The target was Golgi-associated plant pathogenesis-related protein 1-like isoform X1 from Orbicella faveolata, possibly a single domain of it: MARAKSSNGSVYVVARYRPAGNDLNAFKGNVLPKGQVPTGEKQQMPEKTSPQGENVVKMQDSFIPHDSFIDAVLKAHNELRALHGVPSLKWSAALSKEAQAWAEKLSRNGELRHAHKEERKFKGENICRMSNHYDVTDAVRIWYSEINSYKYHSPGFSFDTGHFTQIVWRDTTEVGVGTCKSRDGSLTYIVARYNPAGNVLKKFHENVLNTNSRS

The starting design was a 72-residue minibinder: QETFTEEEAQALLQRFKQLMKEDPDFTYEKLKKKLTPSERKALKKYILDNFGVEYEFDEDNDEDFFSALIKQ

Co-folded model of the target and the binder:
Amino acid sequence: MARAKSSNGSVYVVARYRPAGNDLNAFKGNVLPKGQVPTGEKQQMPEKTSPQGENVVKMQDSFIPHDSFIDAVLKAHNELRALHGVPSLKWSAALSKEAQAWAEKLSRNGELRHAHKEERKFKGENICRMSNHYDVTDAVRIWYSEINSYKYHSPGFSFDTGHFTQIVWRDTTEVGVGTCKSRDGSLTYIVARYNPAGNVLKKFHENVLNTNSRS
Amino acid sequence: QETFTEEEAQALLQRFKQLMKEDPDFTYEKLKKKLTPSERKALKKYILDNFGVEYEFDEDNDEDFFSALIKQ
């Protein structure tokens, strides 16, 4: 049974299964189940493999993620941003290093909370905690699924849409992501940082555009 | 009460959401009649800490912050 906990600035996913495909439309109506993940890739959780070539995050002792991780983050964001007619994000190694440090702190403390604005140097931030069956692409899709609650005719901040609006924020140009497993290895903390920060009150109208297929 | 637990701050948030839902014409002035200054300060901090929302003003006067959230 898929189970998502969209707390008002956090996402906590413990779902084991959903037979959905990797279609973005599937995210709009539901939380992402971990059993079926878009890991269709397989479901590749098994490869968390460990270190070998999956090139999934190995940031325990490094601030430099592998190219395949960077490509997955950018692809997941930029496919969605293209639907909204906004420019692609670029990777920022500095944001990734900061996000990684925060993910490690969340993991050590067993907490899921945003860094204070000064600590994140006023960058935007999306966070979640997921079963290790899921990966960064799944986190992005879960965050984006908040689009189902966004009201374009009344643009503004909503407690249920802040992850989505940050992903598609037109003026944001850079993203960096870090991840860290929980101590027992069962969960992964995922932190994304954005520059310039999105979700600026009074600026939603010009930064959260409706999809290209409709205006 | 000057300090609020996470549970208390979350309750303030739920109350704030409910007040906005119950009254389509809800305003900052009505908020001031429902929440004390300490409660509004705790609510503002909780929202800023937990939702990734950005606000370019950081004054003790919370009117612009809450008016931007209440509206629409």

The site consisted mostly of target loops, with hydrophobic Phe157, Phe159, Val200 and Leu201 near basic Lys117, Arg120 and Lys203. The binder met it with helices 1, 3 and 4 and the loop following helix 3. All structures and changes in binding were computed, with none measured experimentally.

## Round 1

Binder Leu48 to Tyr was paired with Val53 to Pro. Leu48 had touched target Lys117, while Val53 lay against Phe157 and Leu201 and hydrogen-bonded to Lys117 through its backbone. The variant roughly matched the starting design in silico and was not kept. Both replacements retained the side-chain contacts, apparently enough to offset losing that bond and another from binder Gly52 to target Asn199.

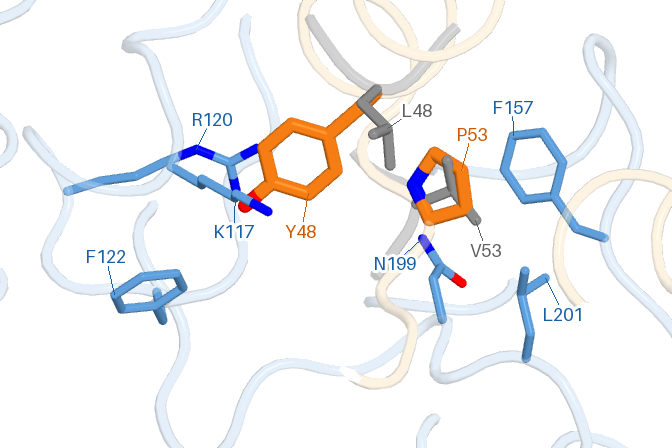
Val53 to Pro and Leu48 to Tyr near target Lys117, Phe157 and Leu201, with old side chains gray, new ones orange and target residues blue. In every panel, a dashed line is a polar contact in that particular model; the description keeps to bonds found in a majority of the models.

## Round 2

The edits were Lys17 to His and Phe51 to His. Both original residues had contacted target Phe159, and Phe51 also reached Asn8, Gly9 and Phe157. In silico, the pair underperformed the incumbent. No reliable pose emerged; polar imidazole rings may have covered the target's phenylalanines poorly.

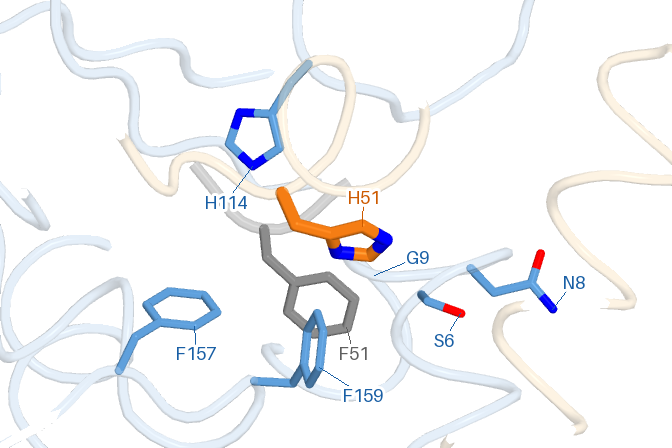
Phe51 to His beside target Phe157 and Phe159.

## Round 3

Phe16 to Val in helix 1 accompanied Ile47 to Tyr in helix 3, both at positions touching target Phe159. This variant underperformed badly in silico and could not be placed with confidence. Shrinking one side chain and enlarging the other may have distorted the surface around Phe159.

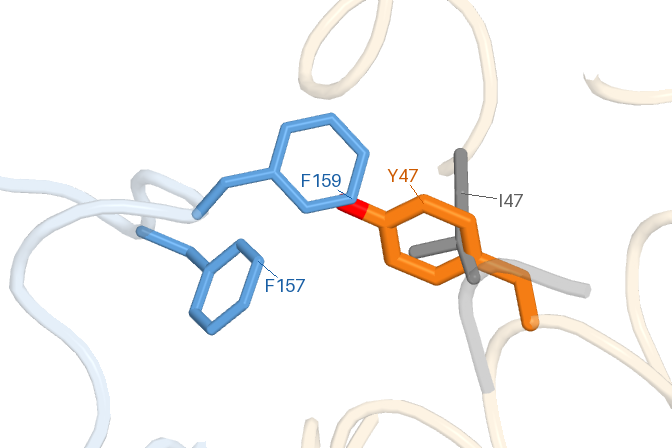
Ile47 to Tyr near target Phe157 and Phe159.

## Round 4

This round combined Asn50 to Ser with Val53 to Lys. Asn50 had only grazed target Asn8, Gly9, Ser10 and His114, whereas Val53 rested on Phe157 and Leu201. The result underperformed in silico, leaving the pose uncertain. Lysine plausibly suited neither those hydrophobic partners nor nearby Lys117.

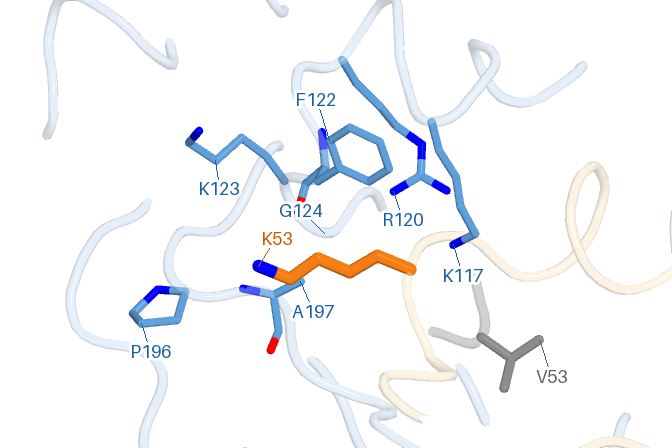
Val53 to Lys, laid onto the incumbent's pose, near target Lys117, Arg120 and Phe122.

## Round 5

Leu13 to Lys came with Glu56 to Tyr. Leu13 had touched target Phe159, and Glu56 had contacted Val200 and formed a salt bridge with Lys203. The variant ran about level in silico, so the incumbent stayed. In a shifted pose, Lys13 still met Phe159 and Tyr56 still met Val200. A new contact between binder Phe57 and target Lys202 perhaps compensated for the lost bridge.

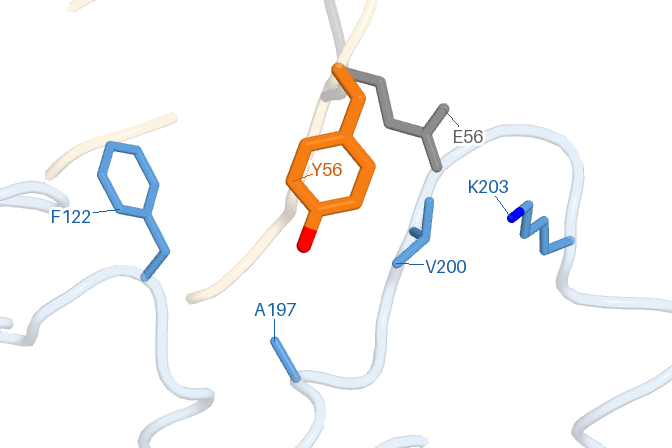
Glu56 to Tyr beside target Val200 and Lys203.

## Round 6

Lys45 to Arg altered a marginal contact with target His116, and Val53 to Gly removed the side chain facing Phe157 and Leu201. Together they underperformed in silico, without a dependable pose. Glycine probably sacrificed hydrophobic contact and loosened the loop, consistent with proline having been tolerated there.

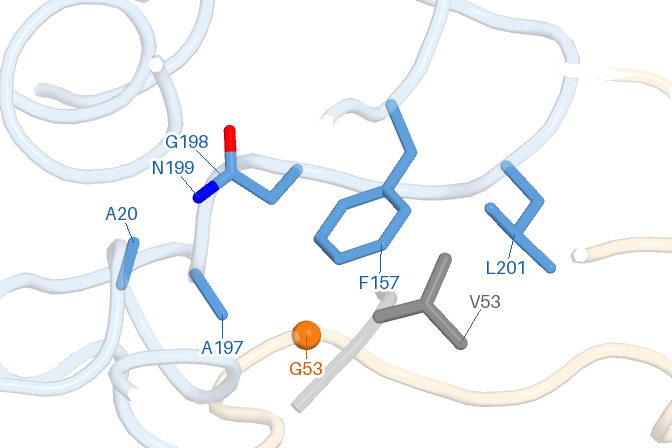
Val53 to Gly near target Phe157, Asn199 and Leu201.

## Round 7

Phe51 to Ile and Glu54 to Ile both fell in the loop. Phe51 had touched target Asn8, Gly9, Phe157 and Phe159. Glu54 had formed salt bridges with Lys117 and Arg120, contacted Ala197, Asn199 and Val200, and paired its backbone with Asn199 and Leu201.

The variant outperformed the incumbent in silico and replaced it. Ile51 still met both phenylalanines, and Ile54 kept the backbone bonds and Val200 contact. Binder Met20 now reached target Phe159, and binder Phe57 reached Lys202. Branched hydrophobic side chains may have seated the loop better despite the lost salt bridges, though neither edit was tested alone.

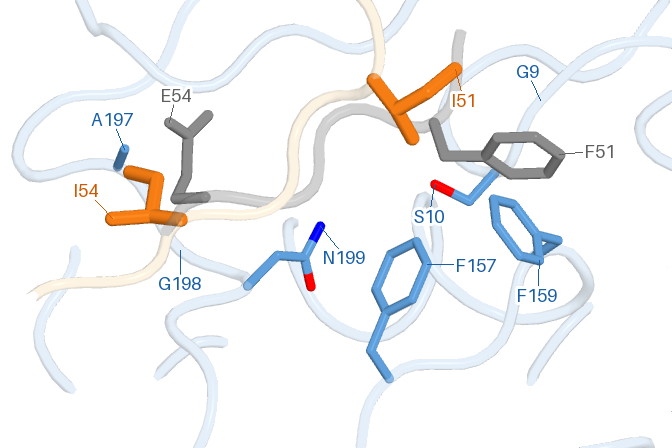
Glu54 to Ile and Phe51 to Ile near target Phe157, Phe159 and Asn199.

## Round 8

Next came Asp49 to His and Glu59 to Tyr. In the incumbent, Asp49 held target Lys117 by a salt bridge and a backbone hydrogen bond, while Glu59 merely brushed it. The variant underperformed by a wide margin in silico and had no trustworthy pose. Removing negative charge beside Lys117 was a likely cause.

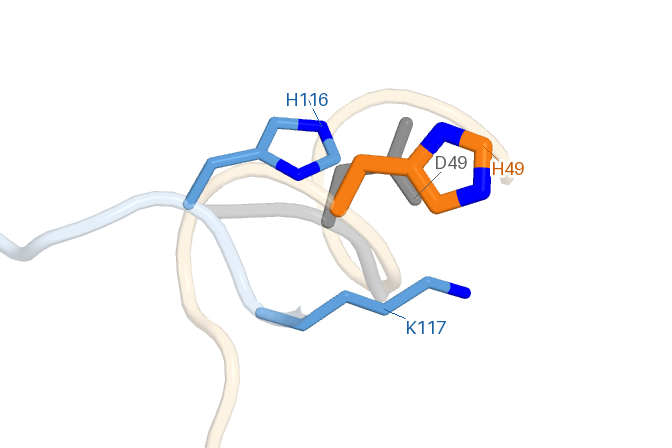
Asp49 to His, laid onto the incumbent's pose, beside target His116 and Lys117.

## Round 9

Asp49 to Gln and Ile51 to Asp changed residues facing target Lys117 and the Phe157 and Phe159 pair, respectively. In silico, the variant underperformed severely. Gln49 touched His116 but lost both bonds to Lys117, and Asp51 sat against the phenylalanines, where burying charge was probably costly. Binder Gln72 gained contact with target Ser158, but helix 4 lost contacts with Leu201 and Lys202.

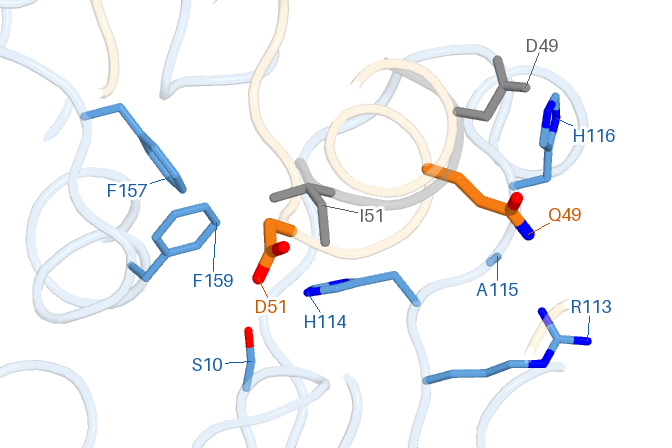
Ile51 to Asp and Asp49 to Gln near target His116, Phe157 and Phe159.

## Round 10

Helix 4 received Asp64 to Glu and Phe65 to Ile. Asp64 had formed a salt bridge with target Lys202, and Phe65 had leaned on Leu201. Although chemically conservative, the edits underperformed heavily in silico, and the placement was unreliable. Side-chain length and shape may have mattered here.

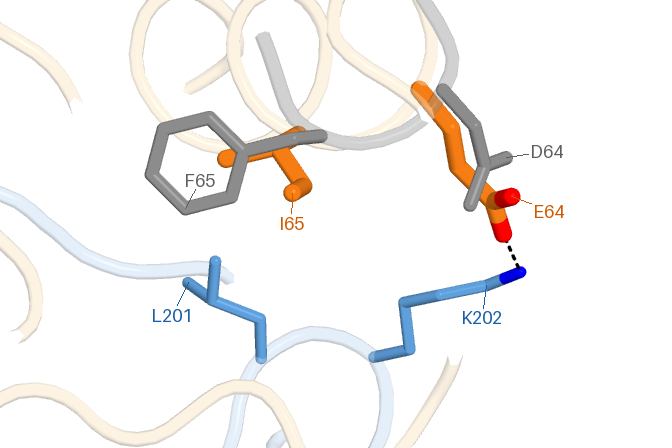
Asp64 to Glu and Phe65 to Ile beside target Leu201 and Lys202.

## Round 11

Gly52 to Pro was combined with Gln72 to Ile. Gly52 had only skimmed target Arg120, Gly198 and Asn199, while terminal Gln72 touched Pro155 and Gly156. The variant greatly outperformed the incumbent in silico and took its place. Pro52 nestled against target His114 and Glu125, and the backbone of binder Ile51 gained a hydrogen bond to Arg120. Ile72 made no lasting contact. Proline probably stiffened the loop in a useful shape while adding contact surface.

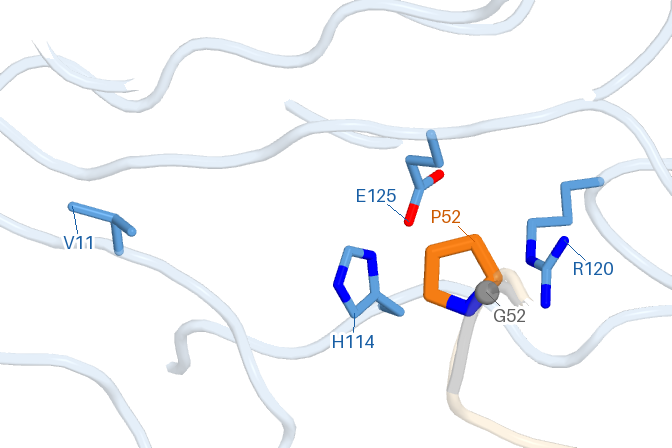
Gly52 to Pro among target Val11, His114, Arg120 and Glu125.

## Round 12

Gln10 to Glu and the reversion Ile72 to Gln changed residues with no steady hold on the target. The variant performed on a par with the incumbent in silico and was set aside. Glu10 stayed uninvolved, and Gln72 just grazed target Lys151. This pointed to Pro52 as the source of the preceding gain.

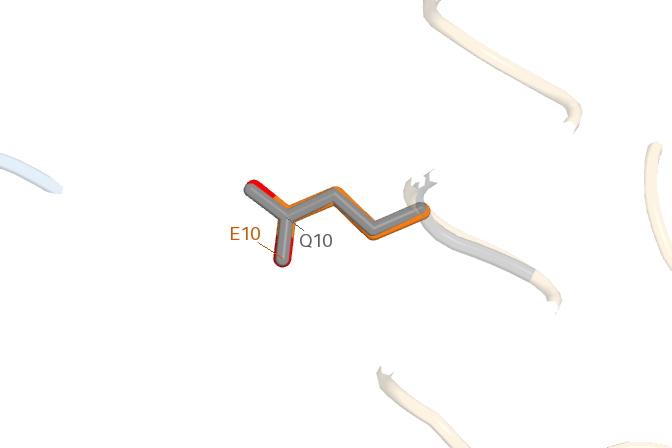
Gln10 to Glu, with the old binder laid onto the new pose and no target residue close enough to draw.

## Round 13

Phe16 to Ile and Lys71 to Leu replaced residues touching target Phe159 and Gly156, respectively. The pair underperformed sharply in silico, yielding no credible pose. As with valine earlier, a smaller aliphatic residue may have failed to replace the ring at position 16, though the accompanying edits could also have contributed.

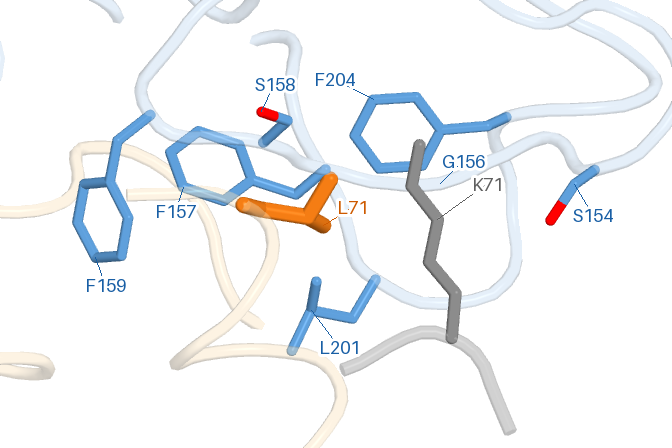
Lys71 to Leu, laid onto the incumbent's pose, near target Gly156, Phe157 and Ser158.

## Round 14

The edits were Leu13 to Phe and Ile51 to Phe. Both old residues had touched target Phe159; Ile51 also met Phe157 and hydrogen-bonded to Arg120. This combination substantially underperformed in silico. Both new rings reached Phe159 and the Arg120 bond survived, but position 51 lost Phe157. Binder Phe16 and Met20 came away from Phe159 as Ile47 moved in, suggesting crowding.

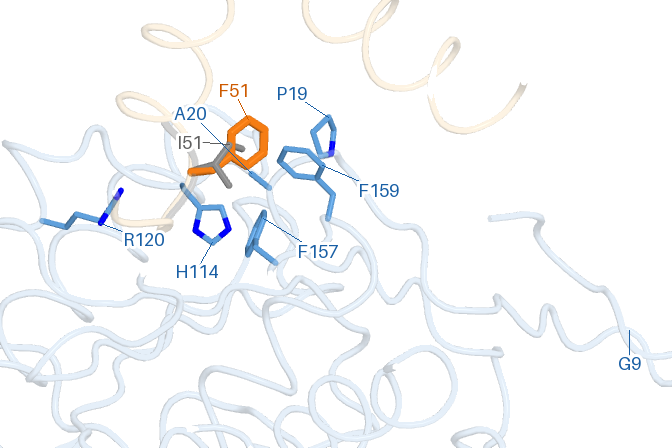
Ile51 to Phe near target Arg120, Phe157 and Phe159.

## Round 15

Lys17 to Phe was paired with Asp49 to Gln. Lys17 had lain against target Phe159, while Asp49 touched His116 and made its salt bridge and backbone bond with Lys117. In silico, the variant underperformed by a long way, with its pose unresolved. Loss of the charge at position 49 was again a plausible cause, as was added bulk beside Phe159.

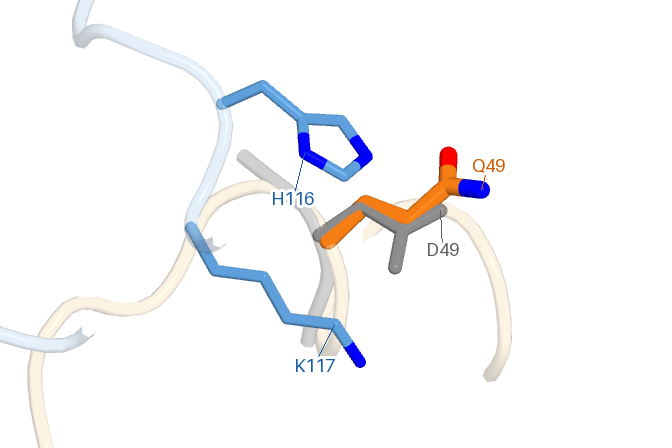
Asp49 to Gln, laid onto the incumbent's pose, beside target His116 and Lys117.

## The final design

The best design came from round 11: QETFTEEEAQALLQRFKQLMKEDPDFTYEKLKKKLTPSERKALKKYILDNIPVIYEFDEDNDEDFFSALIKI

It carried Phe51 to Ile, Gly52 to Pro, Glu54 to Ile and Gln72 to Ile. It far outperformed the starting design in silico, with a confidently predicted interface.

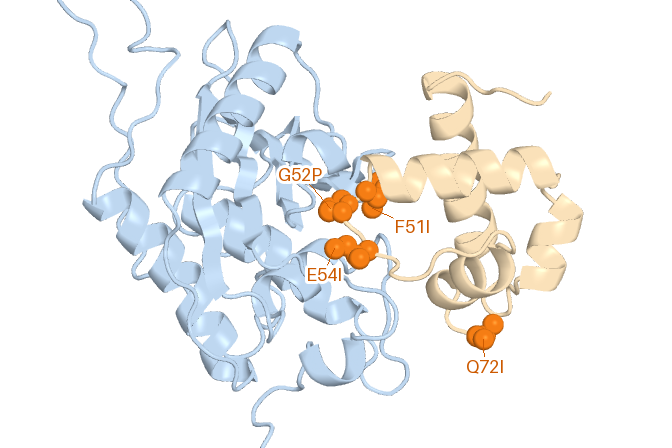
The final complex, with the target pale blue, the binder pale orange and side chains differing from the start as orange spheres.

The predictions favored a compact, hydrophobic and probably rigid binder loop: Ile51 against target Phe157 and Phe159, Pro52 against His114 and Glu125, Val53 against Phe157 and Leu201, and Ile54 against Val200, with its backbone bonded to Asn199 and Leu201. Binder Leu13, Phe16, Lys17 and Met20 surrounded target Phe159, while Tyr55, Phe65, Ala68 and Leu69 covered Leu201.

They also favored an acidic binder residue at position 49, facing target Lys117, and keeping Asp64 opposite Lys202. Salt bridges from binder positions 54 and 56 appeared dispensable, and positions 10 and 72 seemed tolerant.

Because edits came in pairs, the cautions remained inferences. The predictions disfavored polar or charged side chains at binder position 51, lysine or glycine at 53, smaller residues at 16, loss of the acid at 49, reshaping 64 and 65 together, and extra rings crowding target Phe159.